Student: The target is an effector-binding domain-containing protein from Actinomycetes. Its site combines helices, strands and loops, and the binder is an 81-residue minibinder.

Target: MNAQITTKQTDSLTIAGLTATAPDASRRSTGAVVQSLFGQVIDHMEAAGADRTTPIAHYVPDPDTPEVHITAGYAVPNGSVPGLEPHTLPPTQVASTIHQGAMATISTAYQALATWATANNRQHPLTSPTWREHYLEATGPDNSPWLVELQLELP

Starting binder: SEEEIAKLSPEGLVAAARSALDFFIEEMKNRGGEVDKEEAKRLSRRFKALLKAAAKNKKAYGEVKYYYIFFLRLSPFYEDN

The predicted pose of the binder on its target:
Amino acid sequence: MNAQITTKQTDSLTIAGLTATAPDASRRSTGAVVQSLFGQVIDHMEAAGADRTTPIAHYVPDPDTPEVHITAGYAVPNGSVPGLEPHTLPPTQVASTIHQGAMATISTAYQALATWATANNRQHPLTSPTWREHYLEATGPDNSPWLVELQLELP
Amino acid sequence: SEEEIAKLSPEGLVAAARSALDFFIEEMKNRGGEVDKEEAKRLSRRFKALLKAAAKNKKAYGEVKYYYIFFLRLSPFYEDN
């Protein structure tokens, strides 16, 4: 458990992407939105001839409702992509874990984050948690060879 | 029950949400990482009742929602009819 969670300070990161809202934080609801957003983002990047780097999803719960605002896109260090929105994530302290395996089993990585966060009293008293998924490797017809970094933003 | 939840202080609502998440995590560990679908549905209803009760207190709402969000990330499947 301890070896699976690390804390680190992230660098500033700009994503060229699109934003939409999921009705709640469930993996079903957010997954449907993320898949739709990446389909659209990929179309824009291909039309612009832009290289695709790391795909990233950023989840920001609405403060007053169960909804989650999701930006999905690709890291772009210096530029914009026509038709996509630049979204800059500031330098942030995160609790990080890497999931290797099928996306259907990613709950084990979220379990590790939840266990770590509660044990270390890393709750936000006035804001819901924000988190990121970095899709480091996503190959093959099933989800078994995937490598996904989960980052929980810390107060 | 919703009646018992309605009587809880803001701090009590947060503690109940934390306990619900801790219980679910422990049950997942005891089942080798698998989720009992009926238990997930029961806990989903409990979290929703806790959120409803916390709605008038912004701090409690945010803290209860923090635990609810982790619950939702852990549960691969439940269906709300």

Tutor: Every structure and outcome here is predicted, with no binding measurements involved. Each variant is built on and compared with the reference, the best design so far.

Student: Binder I69 touches target A25, P61, P129 and W131, while binder L74 touches target Y110 and Q111. Does binding survive I69V and L74Q intact?

Tutor: No, predicted binding weakens sharply. Valine loses target P61, while glutamine keeps leucine's partners. Shorter reach and added polarity may both hurt.

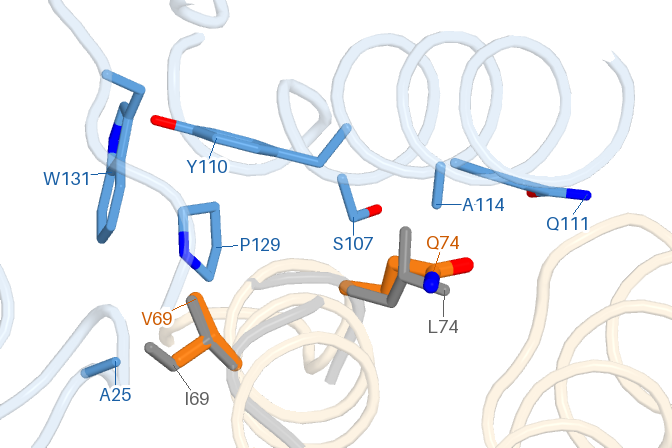
I69V and L74Q near target A25, Y110 and W131, with old side chains gray, new ones orange and target residues blue. Each close-up shows one of several predicted models, with close polar atoms joined by dashes; the text goes by what most predictions agree on, which may be fewer bonds.

Student: Binder F70 meets target L113, A114 and L152. With only I69M and F70L, would binding remain the same?

Tutor: No, it is predicted to decrease. Methionine trades target P129 for S128, and leucine retains only A114, probably underfilling that nonpolar patch.

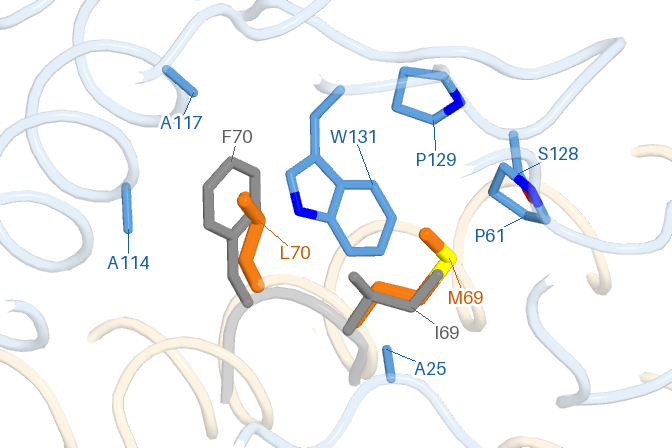
I69M and F70L near target P61, A114 and S128.

Student: Binder R73 lies against target Y110 and W131, hydrogen-bonds to A25, R27, T30 and Y110, and forms a salt bridge with E133. Up, down or flat for R73M with L74I?

Tutor: Down, in the prediction. Isoleucine keeps leucine's partners, but methionine retains only packing against target Y110 and W131. The missing polar bonds are the likely cost.

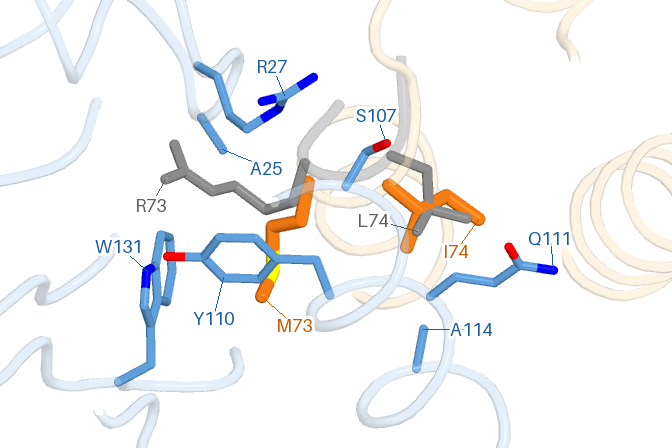
R73M and L74I near target Y110, Q111 and W131.

Student: Binder Y66 rests on target A117 and P129. Does binding survive Y66E with R73E?

Tutor: No, modelled binding weakens greatly, and the binder cannot be placed reliably. Glutamate at 73 might repel target E133.

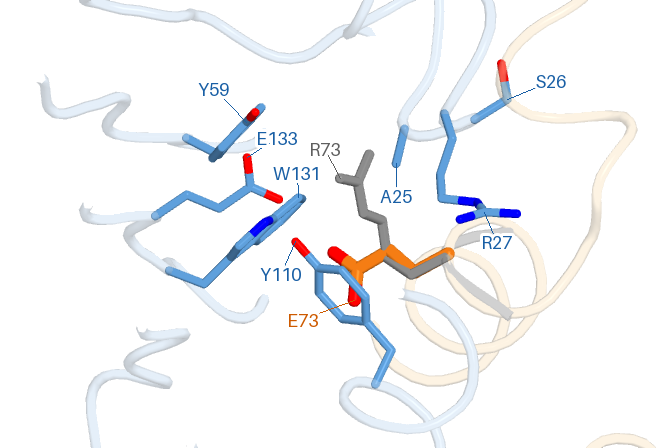
R73E, overlaid on the earlier pose, near target Y110 and E133.

Student: Binder E27 has no consistent target contact. Would E27R with R73M leave binding the same?

Tutor: No, it is expected to fall steeply. The new arginine finds no stable partner, and methionine again loses the polar bonds, probably contributing to the drop.

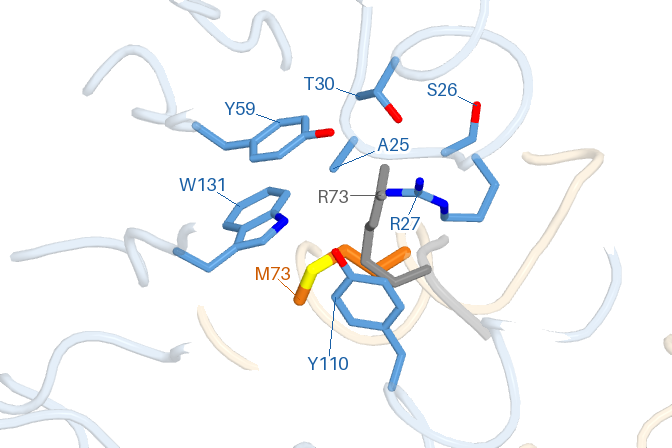
R73M near target T30, Y110 and W131.

Student: Binder Y78 grazes target R28. Up, down or flat for Y78L with F70Y in the nonpolar patch?

Tutor: Far down, as computed. Leucine has no lasting contact, and the new tyrosine exchanges target L113 for P129. Its hydroxyl may suit these greasy surroundings poorly.

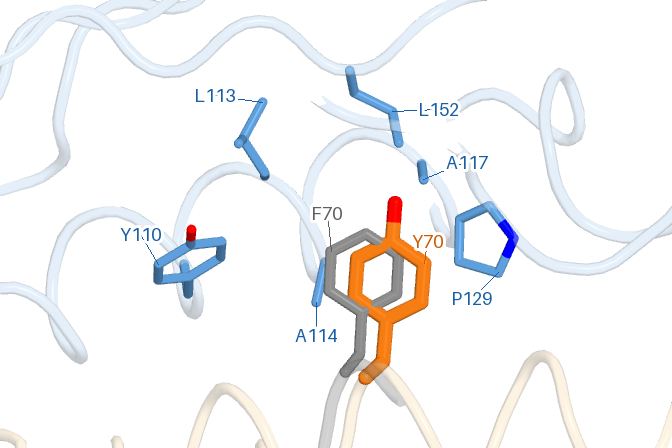
F70Y near target A114, P129 and L152.

Student: Binder K29 brushes target Q111. Does binding withstand K29H with L74Q?

Tutor: No, predicted binding weakens. Both positions keep their partners, so the cause is unclear, though glutamine may be too polar against target Y110.

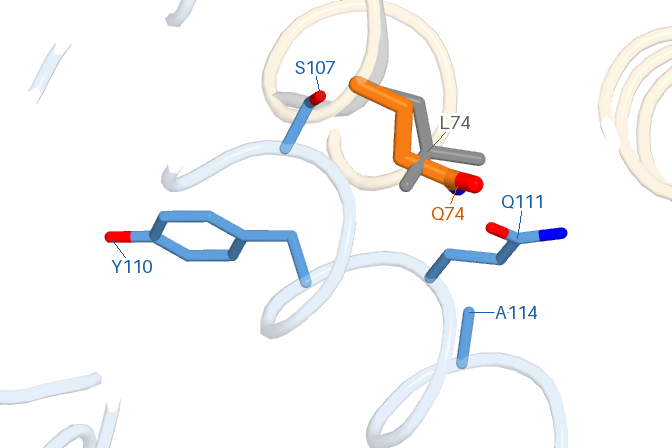
L74Q near target Y110 and Q111.

Student: Neither binder N57 nor F77 contacts the target consistently. If N57D and F77D were the only differences, would binding stay the same?

Tutor: No, it is predicted to increase, and this becomes the reference. Binder D57 still has no partner, while D77 lightly touches target R28. Charge attraction is plausible, but neither change is tested alone.

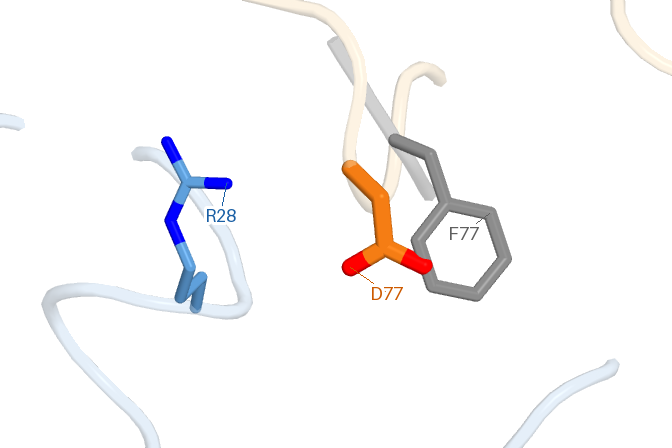
F77D beside target R28.

Student: Binder Y66 now meets target Q123, H124 and P129, while binder G33 and E39 lack stable contacts. Up, down or flat for G33N, E39L, Y66Q and L74I?

Tutor: Up, by prediction, so all four join the reference. Binder N33 hydrogen-bonds to target Q111, and binder Q66 to the backbone of target L126 while retaining P129. Binder I74 keeps leucine's partners, and L39 finds none. Binder G62 also gains a backbone-to-backbone bond with target S128. The added bonds may help, though the credit cannot be divided.

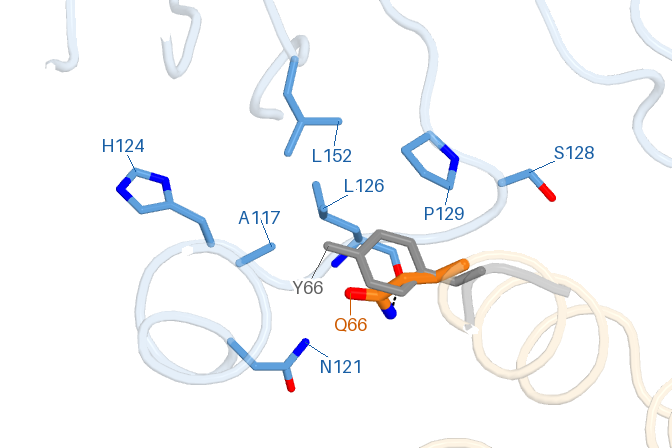
Y66Q near target L126, S128 and P129.

Student: Binder K65 bonds to the backbone of target D62 and T65. Binder L21 grazes target A114 and T118, binder Y67 target T118 and N121, and binder E79 target R28. Does binding survive L21Q, K65I, Y67M and E79S?

Tutor: No, computed binding weakens severely. Glutamine bonds to target L126, methionine meets target T127, and serine loses contact. Isoleucine touches target T65 but cannot replace lysine's hydrogen bonds, a possible cost.

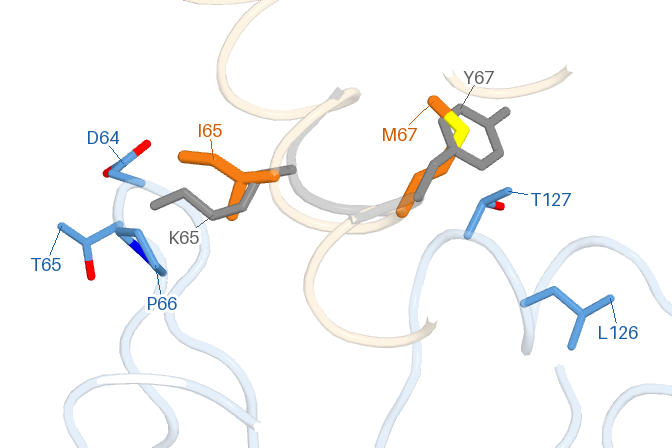
K65I and Y67M near target T65 and T127, with the old binder overlaid on the new pose.

Student: Would binding stay the same with G62Q beside target S128 and I74H against target Y110 and Q111?

Tutor: No, a large decrease is predicted, and the binder shifts. Glutamine bonds to the backbone of target P63 instead of S128, and histidine trades target Q111 for A114. Either larger side chain may disturb the fit.

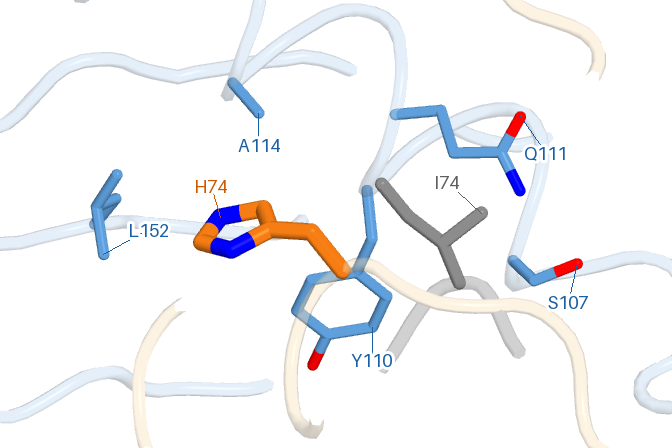
I74H near target Y110 and A114.

Student: Up, down or flat for R73M at the salt bridge with Y78P beside target R28?

Tutor: Far down, in the model. Proline loses that light touch, and methionine keeps only target Y110 and W131, again suggesting that packing is insufficient here.

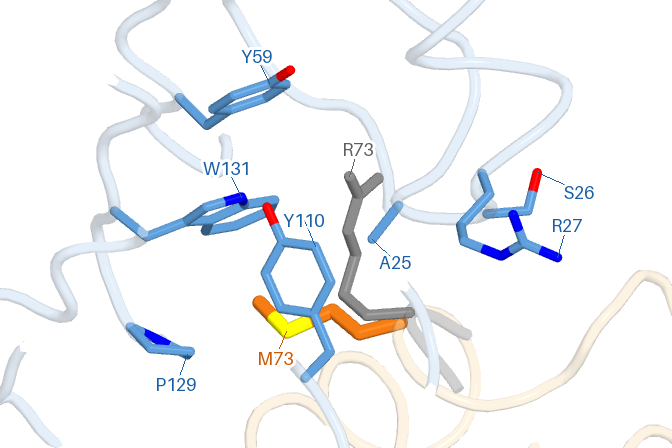
R73M near target Y110, P129 and W131.

Student: Binder D22 just reaches target T118. Does binding survive D22E with R73M?

Tutor: No, it is predicted to weaken greatly. Glutamate settles against target T118, apparently too little to offset the bonds lost at binder positions 62, 66 and 73.

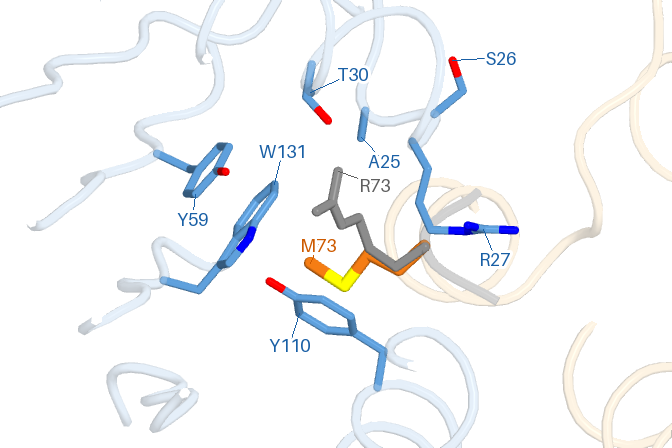
R73M near target A25, T30 and Y110.

Student: Binder F70 now sits against target A114, A117 and L152. Would binding be unchanged by F70L with G62H, Y67L and Y78E?

Tutor: No, modelled binding drops sharply. Histidine meets target P63 but loses the S128 bond. Binder L70 only skims target A114, and binder L67 and E78 have no stable partners. Lost packing and backbone bonding probably both matter.

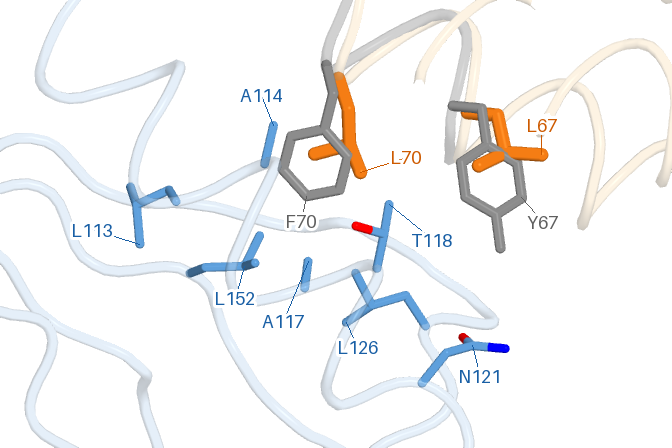
F70L and Y67L near target A114, T118 and L152.

Student: Binder K59 and E63 brush the target loop around T127, where binder Q66 bonds. Binder L72 covers target D24, A25 and S26. Up, down or flat for K59P, E63M, Q66N and L72I?

Tutor: Steeply down, as predicted. The first three pack along that loop, but asparagine loses the bond to target L126, perhaps being too short. Isoleucine loses target D24, and proline may strain the binder's helix.

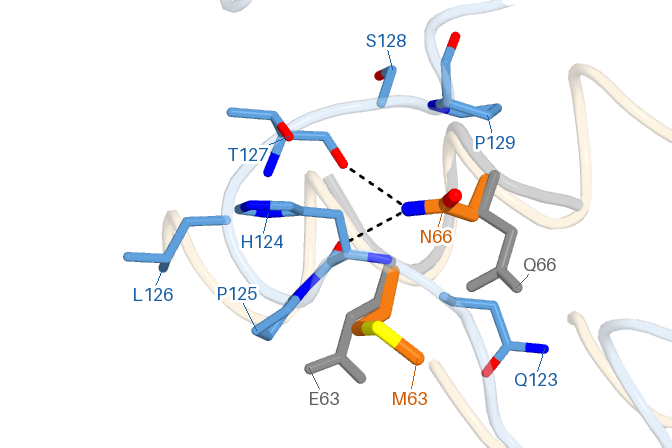
Q66N and E63M near target Q123, P125 and P129.

Student: Does binding survive E63Y, F70N, L72N and R73F, which face those loops, the nonpolar patch and target E133?

Tutor: No, predicted binding weakens greatly, and the pose moves. Tyrosine meets target P125 and L126, but binder N70 leaves the patch and N72 loses target D24. Phenylalanine packs against target Y110, A114, W131 and L152 without a salt bridge. The new packing seemingly cannot repay those losses.

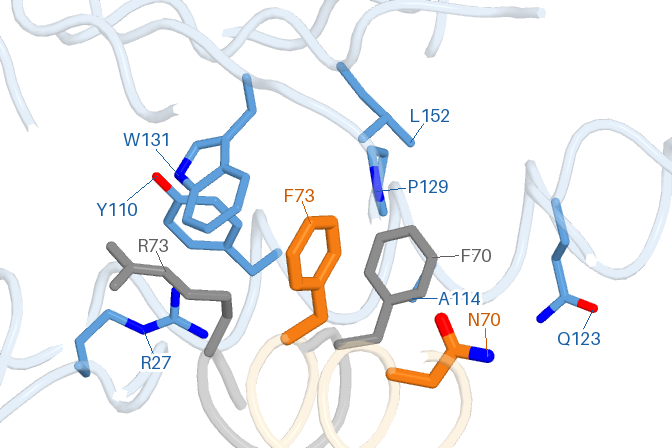
R73F and F70N near target Y110, Q123 and W131.

Student: Would binding hold level with just E63F, beside target L126 and T127, and L72V, on target D24 to S26?

Tutor: No, a large fall is expected. Phenylalanine meets target Q123 and P125, valine loses target D24, and binder G62 loses its backbone bond. Added bulk at 63 or shorter reach at 72 could be responsible.

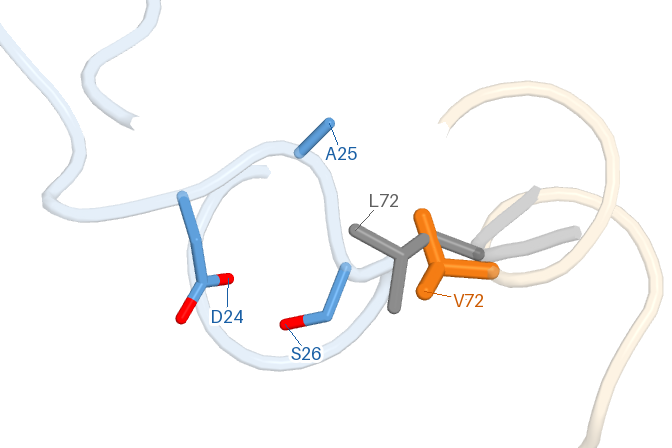
L72V near target D24, A25 and S26.

Student: Up, down or flat for D22S beside target T118, with R73K at the salt bridge?

Tutor: Far down, by prediction. Serine loses contact. Lysine keeps the bonds to target A25, R27 and T30 but loses the Y110 hydrogen bond and E133 salt bridge. Arginine's branched head probably links more partners than a single amine can.

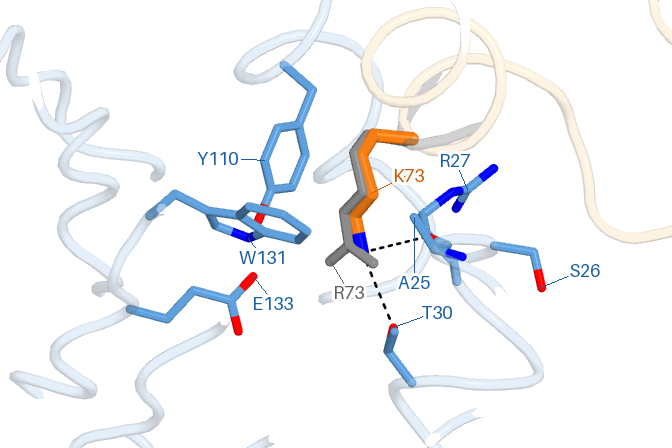
R73K near target T30, Y110 and E133.

Student: Which design is best overall?

Tutor: The one carrying G33N, E39L, N57D, Y66Q, L74I and F77D, predicted to bind far better than the start.

Its sequence: SEEEIAKLSPEGLVAAARSALDFFIEEMKNRGNEVDKELAKRLSRRFKALLKAAAKDKKAYGEVKQYYIFFLRISPDYEDN

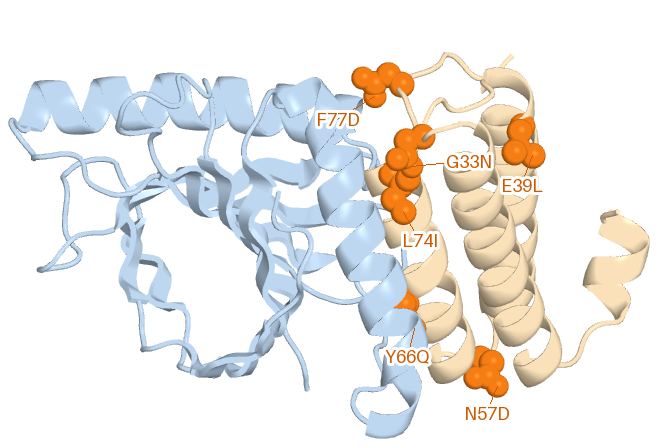
The final complex, with the target pale blue, the binder pale orange and changed side chains as orange spheres.

Student: What does this target want from a binder?

Tutor: The predictions favor one main helix combining packing with polar bonds, although the changes come in groups, so individual roles are inferred. Binder R73 links target T30, Y110 and E133. Around it, the binder's nonpolar residues each cover a target surface: I69 on P61 and W131, F70 on A114 and L152, L72 on D24 to S26, and isoleucine or leucine at 74 on Y110.

They also favor binder G62, K65 and Q66 for bonding to the target's loop backbones. At the edges, asparagine at 33 suits target Q111, and aspartate at 77 suits target R28. They disfavor variants that replace binder R73, even with lysine, shorten 69, 70 or 72, make 70 or 74 polar, or add bulk at 62 or 63.